# A minibinder for a *Rhopilema esculentum* phosphohydrolase

Target, diphosphoinositol polyphosphate phosphohydrolase 2-like isoform X1 (possibly one domain of it): MKERIIDLRTYDKEGFKRRAGCVCIKDERKSEVLLVSSSKYVNKWIIPGGAIEPGEDPVSAAVREVEEEAGVRGSVVGFLGIFQNDVSKSRTYIYILKVDNECTYMENKENRQIKWFAVQQALEELCHKPVQQKYLLKMMSKISTSGVEGNESYMENIIT

Starting 64-residue binder: VDEDDDDELRIILRLLLFYLRAIAANGSHKNKSAWKFAYILFKIAVRAANQAFEYDDDDDDDDR

Computed backbone of the complex, before any changes:
Amino acid sequence: MKERIIDLRTYDKEGFKRRAGCVCIKDERKSEVLLVSSSKYVNKWIIPGGAIEPGEDPVSAAVREVEEEAGVRGSVVGFLGIFQNDVSKSRTYIYILKVDNECTYMENKENRQIKWFAVQQALEELCHKPVQQKYLLKMMSKISTSGVEGNESYMENIIT
Amino acid sequence: VDEDDDDELRIILRLLLFYLRAIAANGSHKNKSAWKFAYILFKIAVRAANQAFEYDDDDDDDDR
């Protein structure tokens, strides 16, 4: 009966809120990422994510939050790690999700805007979220160290 | 805070190095985007080096 106010948050042993989210990519070039409008701050963009619920795997939470907030589905193609935010006292599991060519209409009903940004522009848009900038930096660093031709190709895609 | 905070400057400097090498290897007509990106990375590095705490919540109150 009390569905209006249900605290579905989970906490780790150290008392940090457990969260999950995704850096959503358009394709394997990883030159564009999807951001969603902030529901809390006017004219700000964020990486989609939210609380891991009781009994929920982090990867399942990440996929669910992306679907709820951005209205997109895709395939998880990587894991960037767990990122701590000391202001909010949270630890967030961040996956890389390659978005299918479909946007579901569910998030359109919640008035959340979504937009694809070149990754360098997304870094700039996330200046109000230093921890979320770390998600992008981690993804970029893994690309730059994973293969020789991958390094050069990725840099060319970003600068063009 | 975990090991990633100490790694952030290392990641940024590595990206700057790769990016500056790409600028040096490529023609000048693509340098505008390259310099913009280097500038963004430099700003993030300065913030991290100064250890400035900026407000950074998760932006996720009851938005599930």

The binder's two helices lie against a largely hydrophobic target surface that includes Leu123, Leu137, Met140, Met155, Ile158 and Ile159. Its aspartate-rich tail reaches target Arg19, Lys40 and Lys129.

Every structure and binding effect here is predicted by computer, not measured. Each round mutates the working design, the best binder so far, and is judged against it.

## The two ends of the chain

Q: In round 1, are aspartate 4 to glutamate, leucine 41 to valine, aspartate 57 to leucine and aspartate 63 to isoleucine together a help, a hindrance or neither?

A: A large predicted hindrance, with no reliable placement on the target. Binder Asp57 forms salt bridges with target Lys40 and Lys129, which leucine cannot do. That is a plausible cause, but four simultaneous mutations leave it unproven.

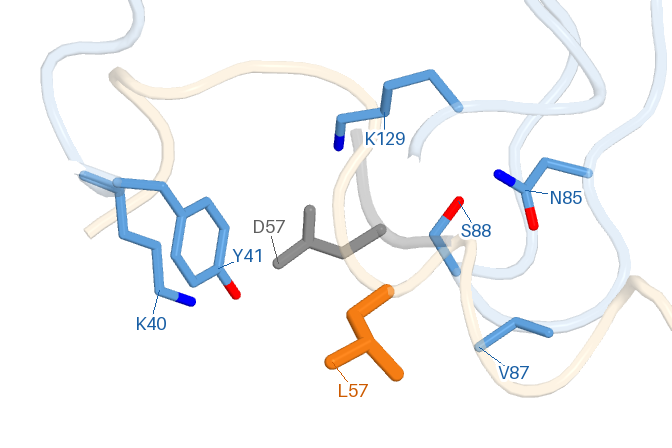
Aspartate 57 to leucine near target Lys40, Tyr41 and Lys129, with the old side chain gray, the new one orange and target residues blue. Here and below, any dashes link polar atoms that lie close in one sampled model; the discussion ignores those that don't recur across predictions.

Q: Evaluate round 2, glutamate 8 to lysine with arginine 64 to glutamate: better binder, worse or equivalent?

A: Much worse, by prediction, and the binding mode is uncertain. Binder Glu8 rests against target Lys134, so a lysine there may be repelled. Binder Arg64 has no stable contact, but its share cannot be separated.

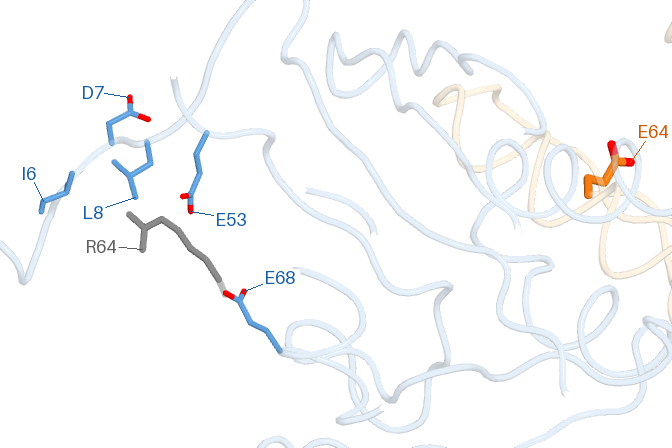
Arginine 64 to glutamate, overlaid on the earlier pose, near target Glu53 and Glu68.

Q: What is the binding consequence of round 3, valine 1 to lysine with lysine 30 to threonine?

A: None, by prediction. Binder position 1 has no lasting contact either way, and Lys30 only grazes target Ile159. New polar contacts elsewhere, to target Gln121 and Arg9, bring no net gain, and the starting design stays.

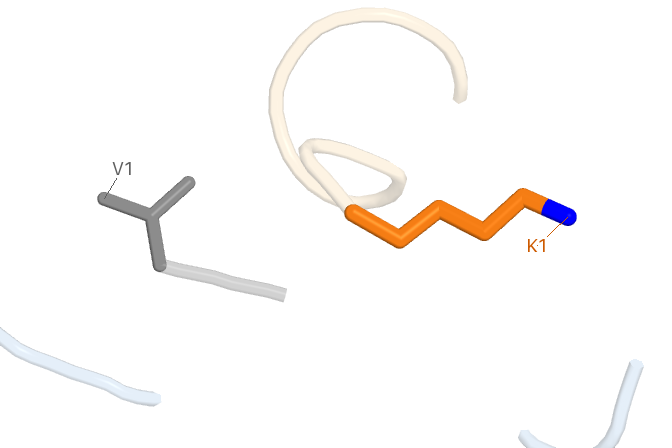
Valine 1 to lysine, with the old binder overlaid on the new pose and no target residue close enough to draw.

## Helix 2 beside target Gln133

Q: Which label fits round 4, arginine 47 to leucine: beneficial, detrimental or neutral?

A: Detrimental in the model, with no dependable pose. Binder Arg47 lies against target Pro130 and hydrogen-bonds to Gln133. Leucine offers a hydrophobic surface but cannot make that bond.

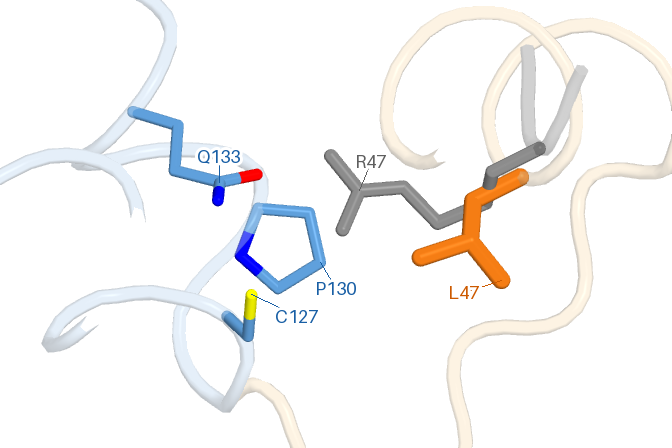
Arginine 47 to leucine beside target Pro130 and Gln133.

Q: Would you expect round 5, arginine 47 to isoleucine, to destabilise the complex?

A: Yes, it is predicted to, and the pose is again uncertain. A second aliphatic side chain suggests that covering target Pro130 is not enough without a polar tip for Gln133.

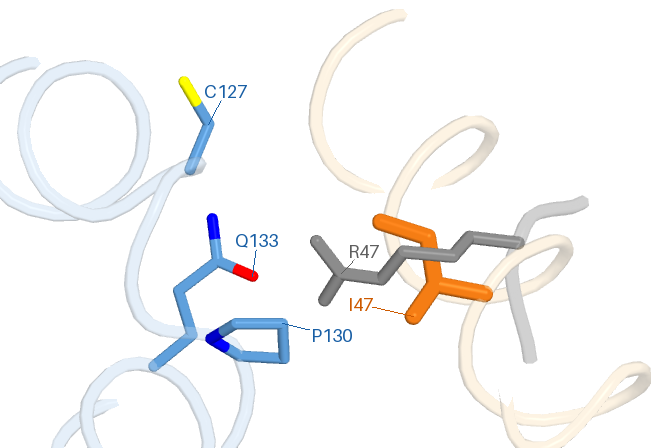
Arginine 47 to isoleucine beside target Pro130 and Gln133.

Q: Does round 6, arginine 47 to tyrosine, give a stronger or weaker candidate?

A: Far weaker, the model suggests, with no trustworthy placement. Tyrosine can hydrogen-bond, but its hydroxyl sits on a rigid ring. All three replacements fit the inference that this spot suits arginine's flexible reach and charged tip, so binder Arg47 stays.

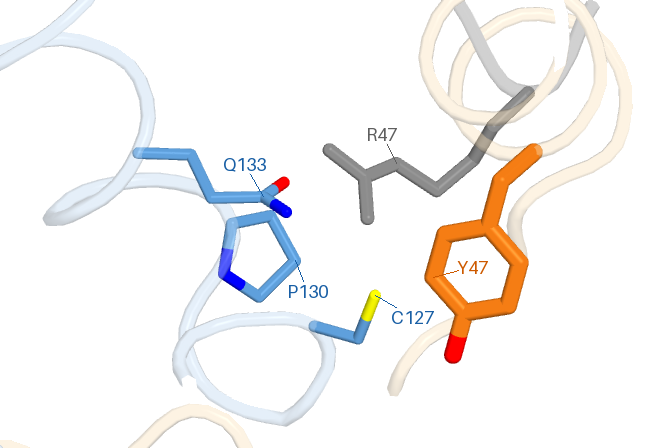
Arginine 47 to tyrosine beside target Pro130 and Gln133.

## The terminal loops and the helical face

Q: What is your verdict on round 7, aspartate 4 to glutamate: help, hindrance or neither?

A: Neither, as computed, and it is not kept. The longer side chain loses the salt bridge to target Lys138 at no evident cost. Round 1's decline therefore probably involves its other mutations.

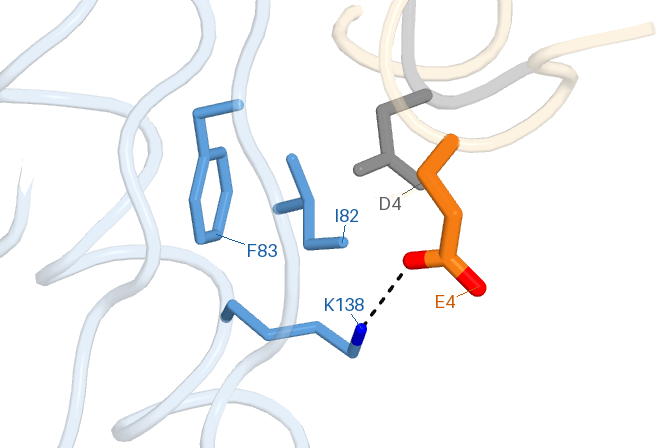
Aspartate 4 to glutamate near target Ile82, Phe83 and Lys138.

Q: Round 8 combines isoleucine 11 to leucine, isoleucine 44 to threonine, aspartate 57 to proline and aspartate 58 to glutamate. Better, worse or equivalent?

A: A far worse predicted binder, lacking a reliable pose. The two isoleucines cover target Leu137, Ser141 and Gln133. Proline removes binder Asp57's charge, while glutamate may overreach Asp58's network with target Arg19, Asn85, Ser88 and Ser90. Any of these could contribute.

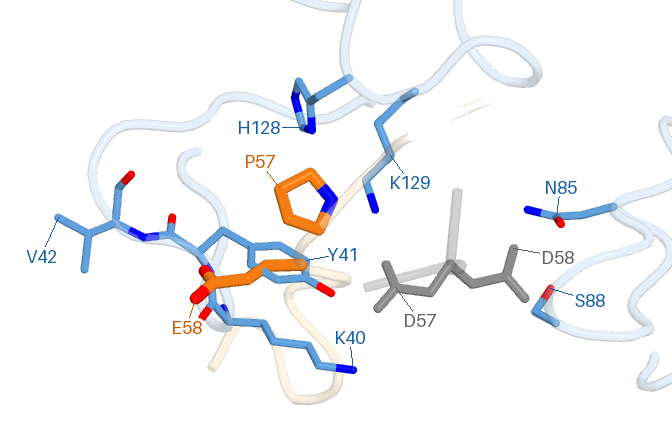
Aspartate 57 to proline and aspartate 58 to glutamate, overlaid on the earlier pose, near target Lys40, Asn85, Ser88 and Lys129.

Q: Which word describes the effect of round 9, glutamate 3 to valine with lysine 36 to arginine?

A: Improvement, by prediction, and both enter the working design. Binder Glu3 has no stable partner, whereas Val3 nestles against target Ile82 and Arg91. Binder Asp4 also gains contact with target Phe83. Arg36, like the lysine, only brushes target Glu124. The contacts point toward valine, though neither mutation is tested alone.

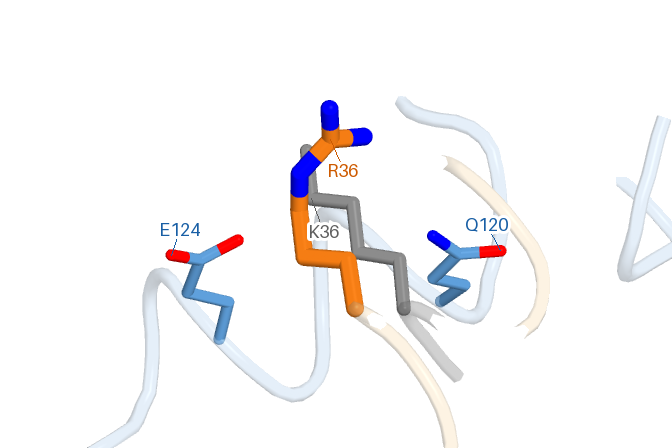
Lysine 36 to arginine near target Gln120 and Glu124.

Q: Is round 10, phenylalanine 37 to methionine, beneficial, detrimental or neutral?

A: Beneficial in the model, and it is carried forward. The ring touches target Gln120, Leu123, Met140 and Ile158; methionine touches Val119, Gln120 and Met140. Binder Tyr19 now reaches target Met140 too. A flexible hydrophobic chain may let the helices settle more comfortably.

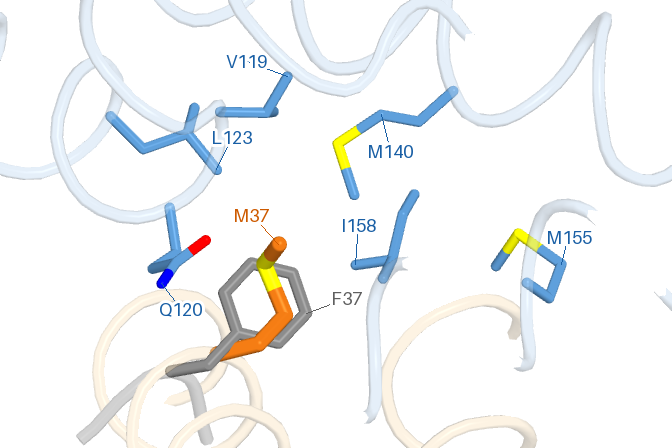
Phenylalanine 37 to methionine among target Val119, Gln120, Leu123, Met140 and Ile158.

Q: Should round 11, phenylalanine 18 to methionine, destabilise the complex?

A: Yes, sharply, according to the prediction. Methionine keeps the contact with target Met155 and adds Ser144, so local contacts do not explain it. Farther away, binder Val3 loses target Arg91, and binder Asp4 loses target Phe83 and Lys138. The cost may come from loosening this design's N-terminal end.

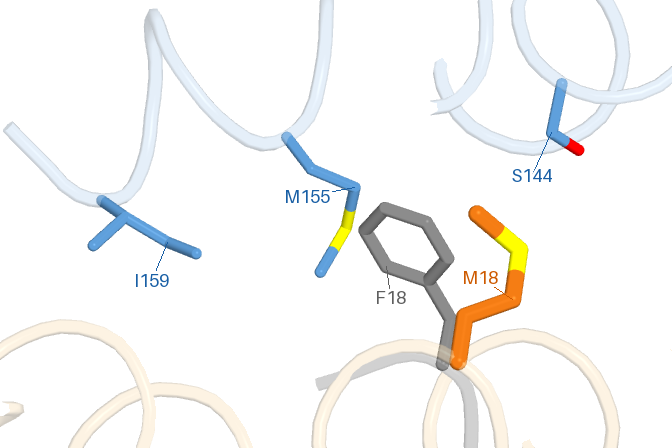
Phenylalanine 18 to methionine near target Ser144, Met155 and Ile159.

Q: Round 12 brings alanine 34 to valine, methionine 37 to serine, isoleucine 40 to arginine and aspartate 57 to tryptophan. Stronger or weaker?

A: Much weaker, as modelled, with no credible pose. Valine adds bulk beside target Ile159, serine shrinks the side chain facing Met140, and arginine puts charge beside Leu123. Tryptophan also forfeits binder Asp57's salt bridges. No single cause can be isolated.

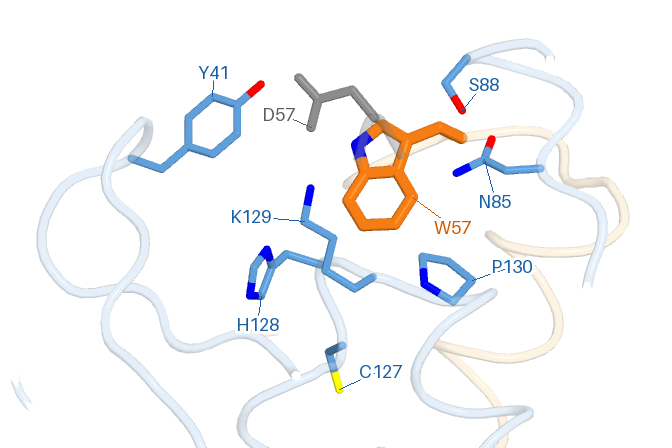
Aspartate 57 to tryptophan, overlaid on the earlier pose, near target Tyr41, His128 and Lys129.

Q: In round 13, do aspartate 4 to glutamate, isoleucine 44 to arginine, aspartate 59 to asparagine and aspartate 60 to glutamate help, hinder or do neither?

A: They are predicted to hinder greatly, leaving the pose in doubt. Asparagine cannot keep binder Asp59's salt bridge to target Lys129, and glutamate lengthens the acid paired with target Arg19. Arginine replaces a compact contact with target Gln133. Binder Asp4 now also touches target Ile82 and Phe83, so its earlier tolerance may no longer hold.

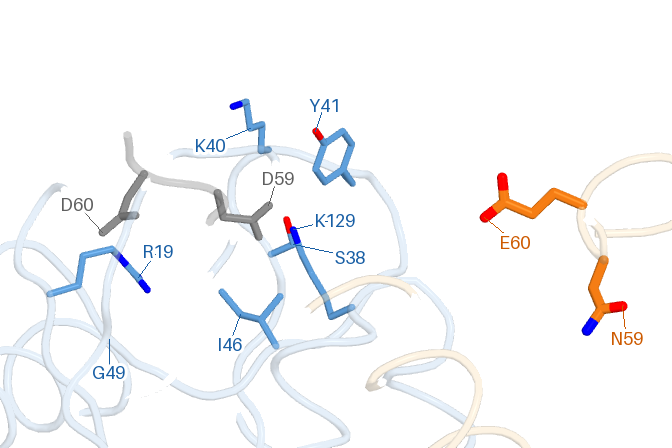
Aspartate 59 to asparagine and aspartate 60 to glutamate, overlaid on the earlier pose, near target Arg19, Ser38, Tyr41 and Lys129.

Q: Evaluate round 14, leucine 41 to glutamine: better, worse or equivalent?

A: Far worse, by prediction, and the binder sits differently. Its Leu41 only skims target Leu137, and glutamine makes no lasting contact. So small a loss hardly explains the result; leucine may instead support the packing of the binder's own helices.

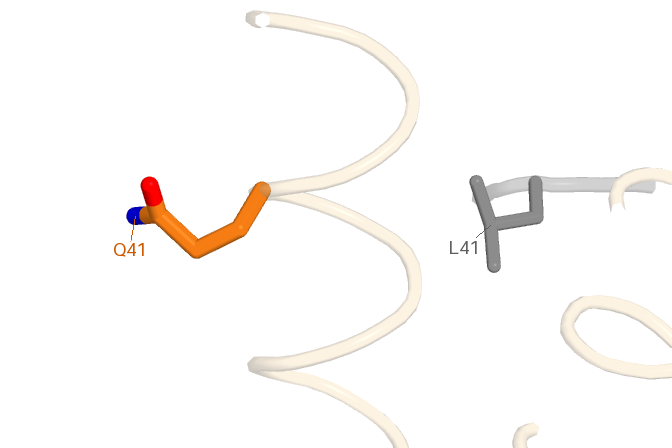
Leucine 41 to glutamine, with the old binder overlaid on the new pose and no target residue close enough to draw.

## Helix 1 and its neighbours

Q: Give a verdict on round 15: aspartate 2 to isoleucine, phenylalanine 18 to methionine, tyrosine 19 to tryptophan and isoleucine 40 to leucine.

A: Improvement, as computed, and all four join the working design. Binder Ile2 lies against target Ile82 and Arg91, where aspartate only grazed Ile82. Binder Val3 shifts to target Phe83 and forms a backbone hydrogen bond with Ile82.

On the helices, Trp19 trades target Met140 for Ile159, Met18 adds target Ser144 and Asn151, and Leu40 keeps target Leu123 but loses Glu124. Credit cannot be divided. Met18 fared badly alone, so its effect may depend on these companions.

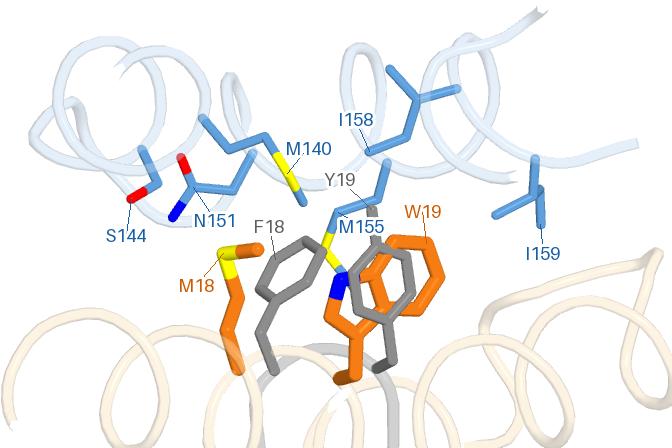
Tyrosine 19 to tryptophan and phenylalanine 18 to methionine near target Ser144, Met155, Ile158 and Ile159.

Q: How would you label round 16, valine 1 to serine: beneficial, detrimental or neutral?

A: Strongly detrimental in the model, with no secure pose. Binder Val1 now makes a backbone hydrogen bond to target Ile82. Serine could too, so that contact alone is no explanation. Valine's preference for extended backbones may matter now that this end is engaged, unlike in round 3.

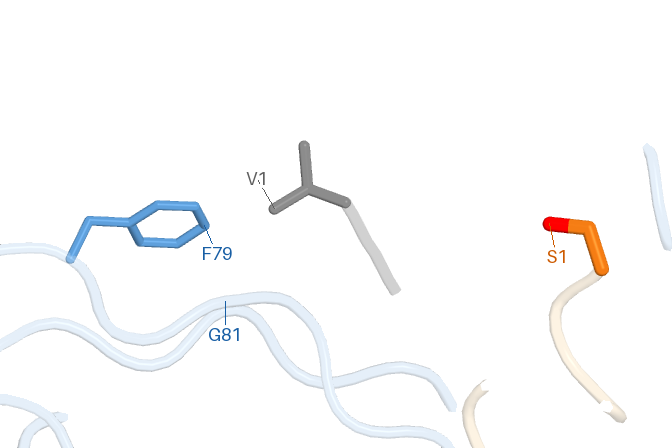
Valine 1 to serine, overlaid on the earlier pose, near target Phe79 and Gly81.

Q: Would you expect round 17, leucine 15 to valine, to destabilise the complex?

A: Yes, that is the prediction, so leucine stays. Valine keeps target Met140 and adds Ser141, but binder Ile2 loses its packing and Val3 its backbone bond. Shorter and less suited to helices, valine may shift helix 1 and unseat the residues before it.

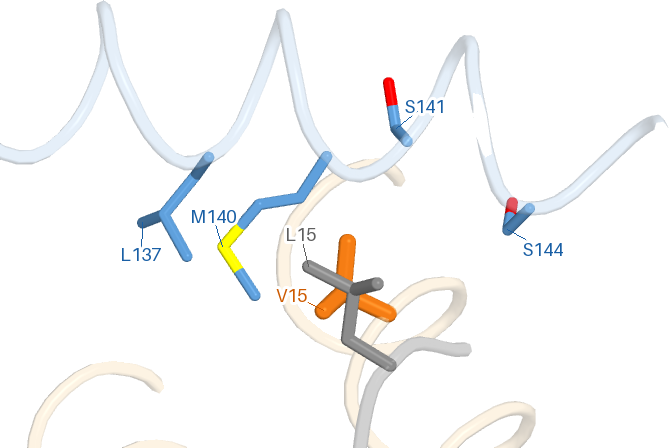
Leucine 15 to valine near target Leu137, Met140 and Ser141.

Q: Does round 18, glutamate 8 to methionine, make a stronger or weaker candidate?

A: Stronger, the model suggests, and it is kept. Methionine gives up the salt bridge to target Lys134 but still lies along that side chain and also reaches Leu137. Hydrophobic coverage seems worth more here than the charge pair. Binder Arg36 also gains a hydrogen bond to target Gln120.

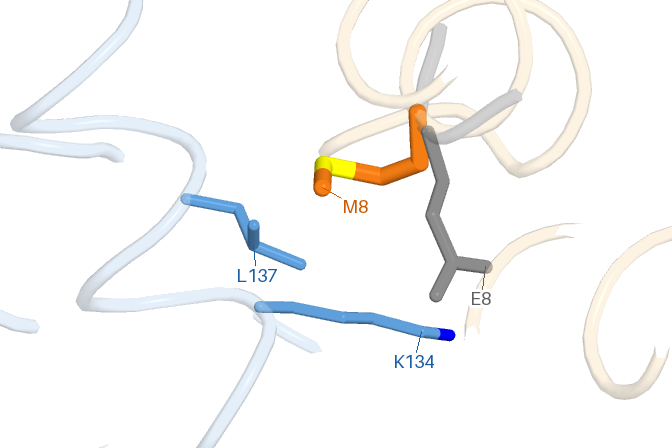
Glutamate 8 to methionine beside target Lys134 and Leu137.

Q: Is round 19, alanine 48 to isoleucine, a help, a hindrance or neither?

A: Neither, by prediction, so alanine stays. Isoleucine reaches target Lys134 from helix 2, where alanine has no stable contact, and new hydrogen bonds appear elsewhere. Added contacts evidently need not improve a design.

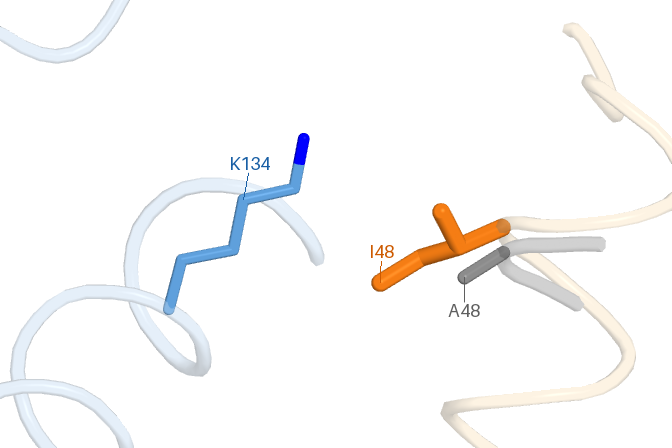
Alanine 48 to isoleucine beside target Lys134.

## The whole interface

The best design comes from round 18: VIVDDDDMLRIILRLLLMWLRAIAANGSHKNKSAWRMAYLLFKIAVRAANQAFEYDDDDDDDDR

It carries the mutations of rounds 9, 10, 15 and 18. Its modelled interface is confident, and its predicted binding is far better than the starting design's.

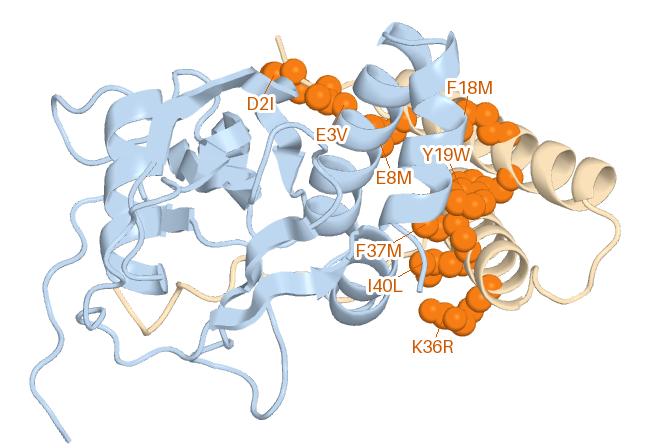
The final complex, with the target pale blue, the binder pale orange and side chains that differ from the start as orange spheres.

The predictions favor an N-terminal Val1, Ile2 and Val3, hydrophobic residues that run along the target strand around Ile82. On the helices, they favor Met8 against target Lys134 and Leu137, and Leu15 against target Met140. Flexible Met37 suits the patch around target Gln120 and Leu123. Trp19 and Met18 cover target Met155, with Met18 favored only alongside other mutations.

The predictions also favor keeping binder Arg47 for target Gln133 and a nonpolar Leu41. Binder Asp57 to Asp60 suit the basic, polar pocket of target Arg19, Lys40 and Lys129, although they are only ever mutated in combinations.

The changes to avoid, on this computed evidence, are serine at binder position 1 once that end is engaged, valine at 15, glutamine at 41, aliphatic or aromatic replacements at 47, and probably any disruption of those tail aspartates.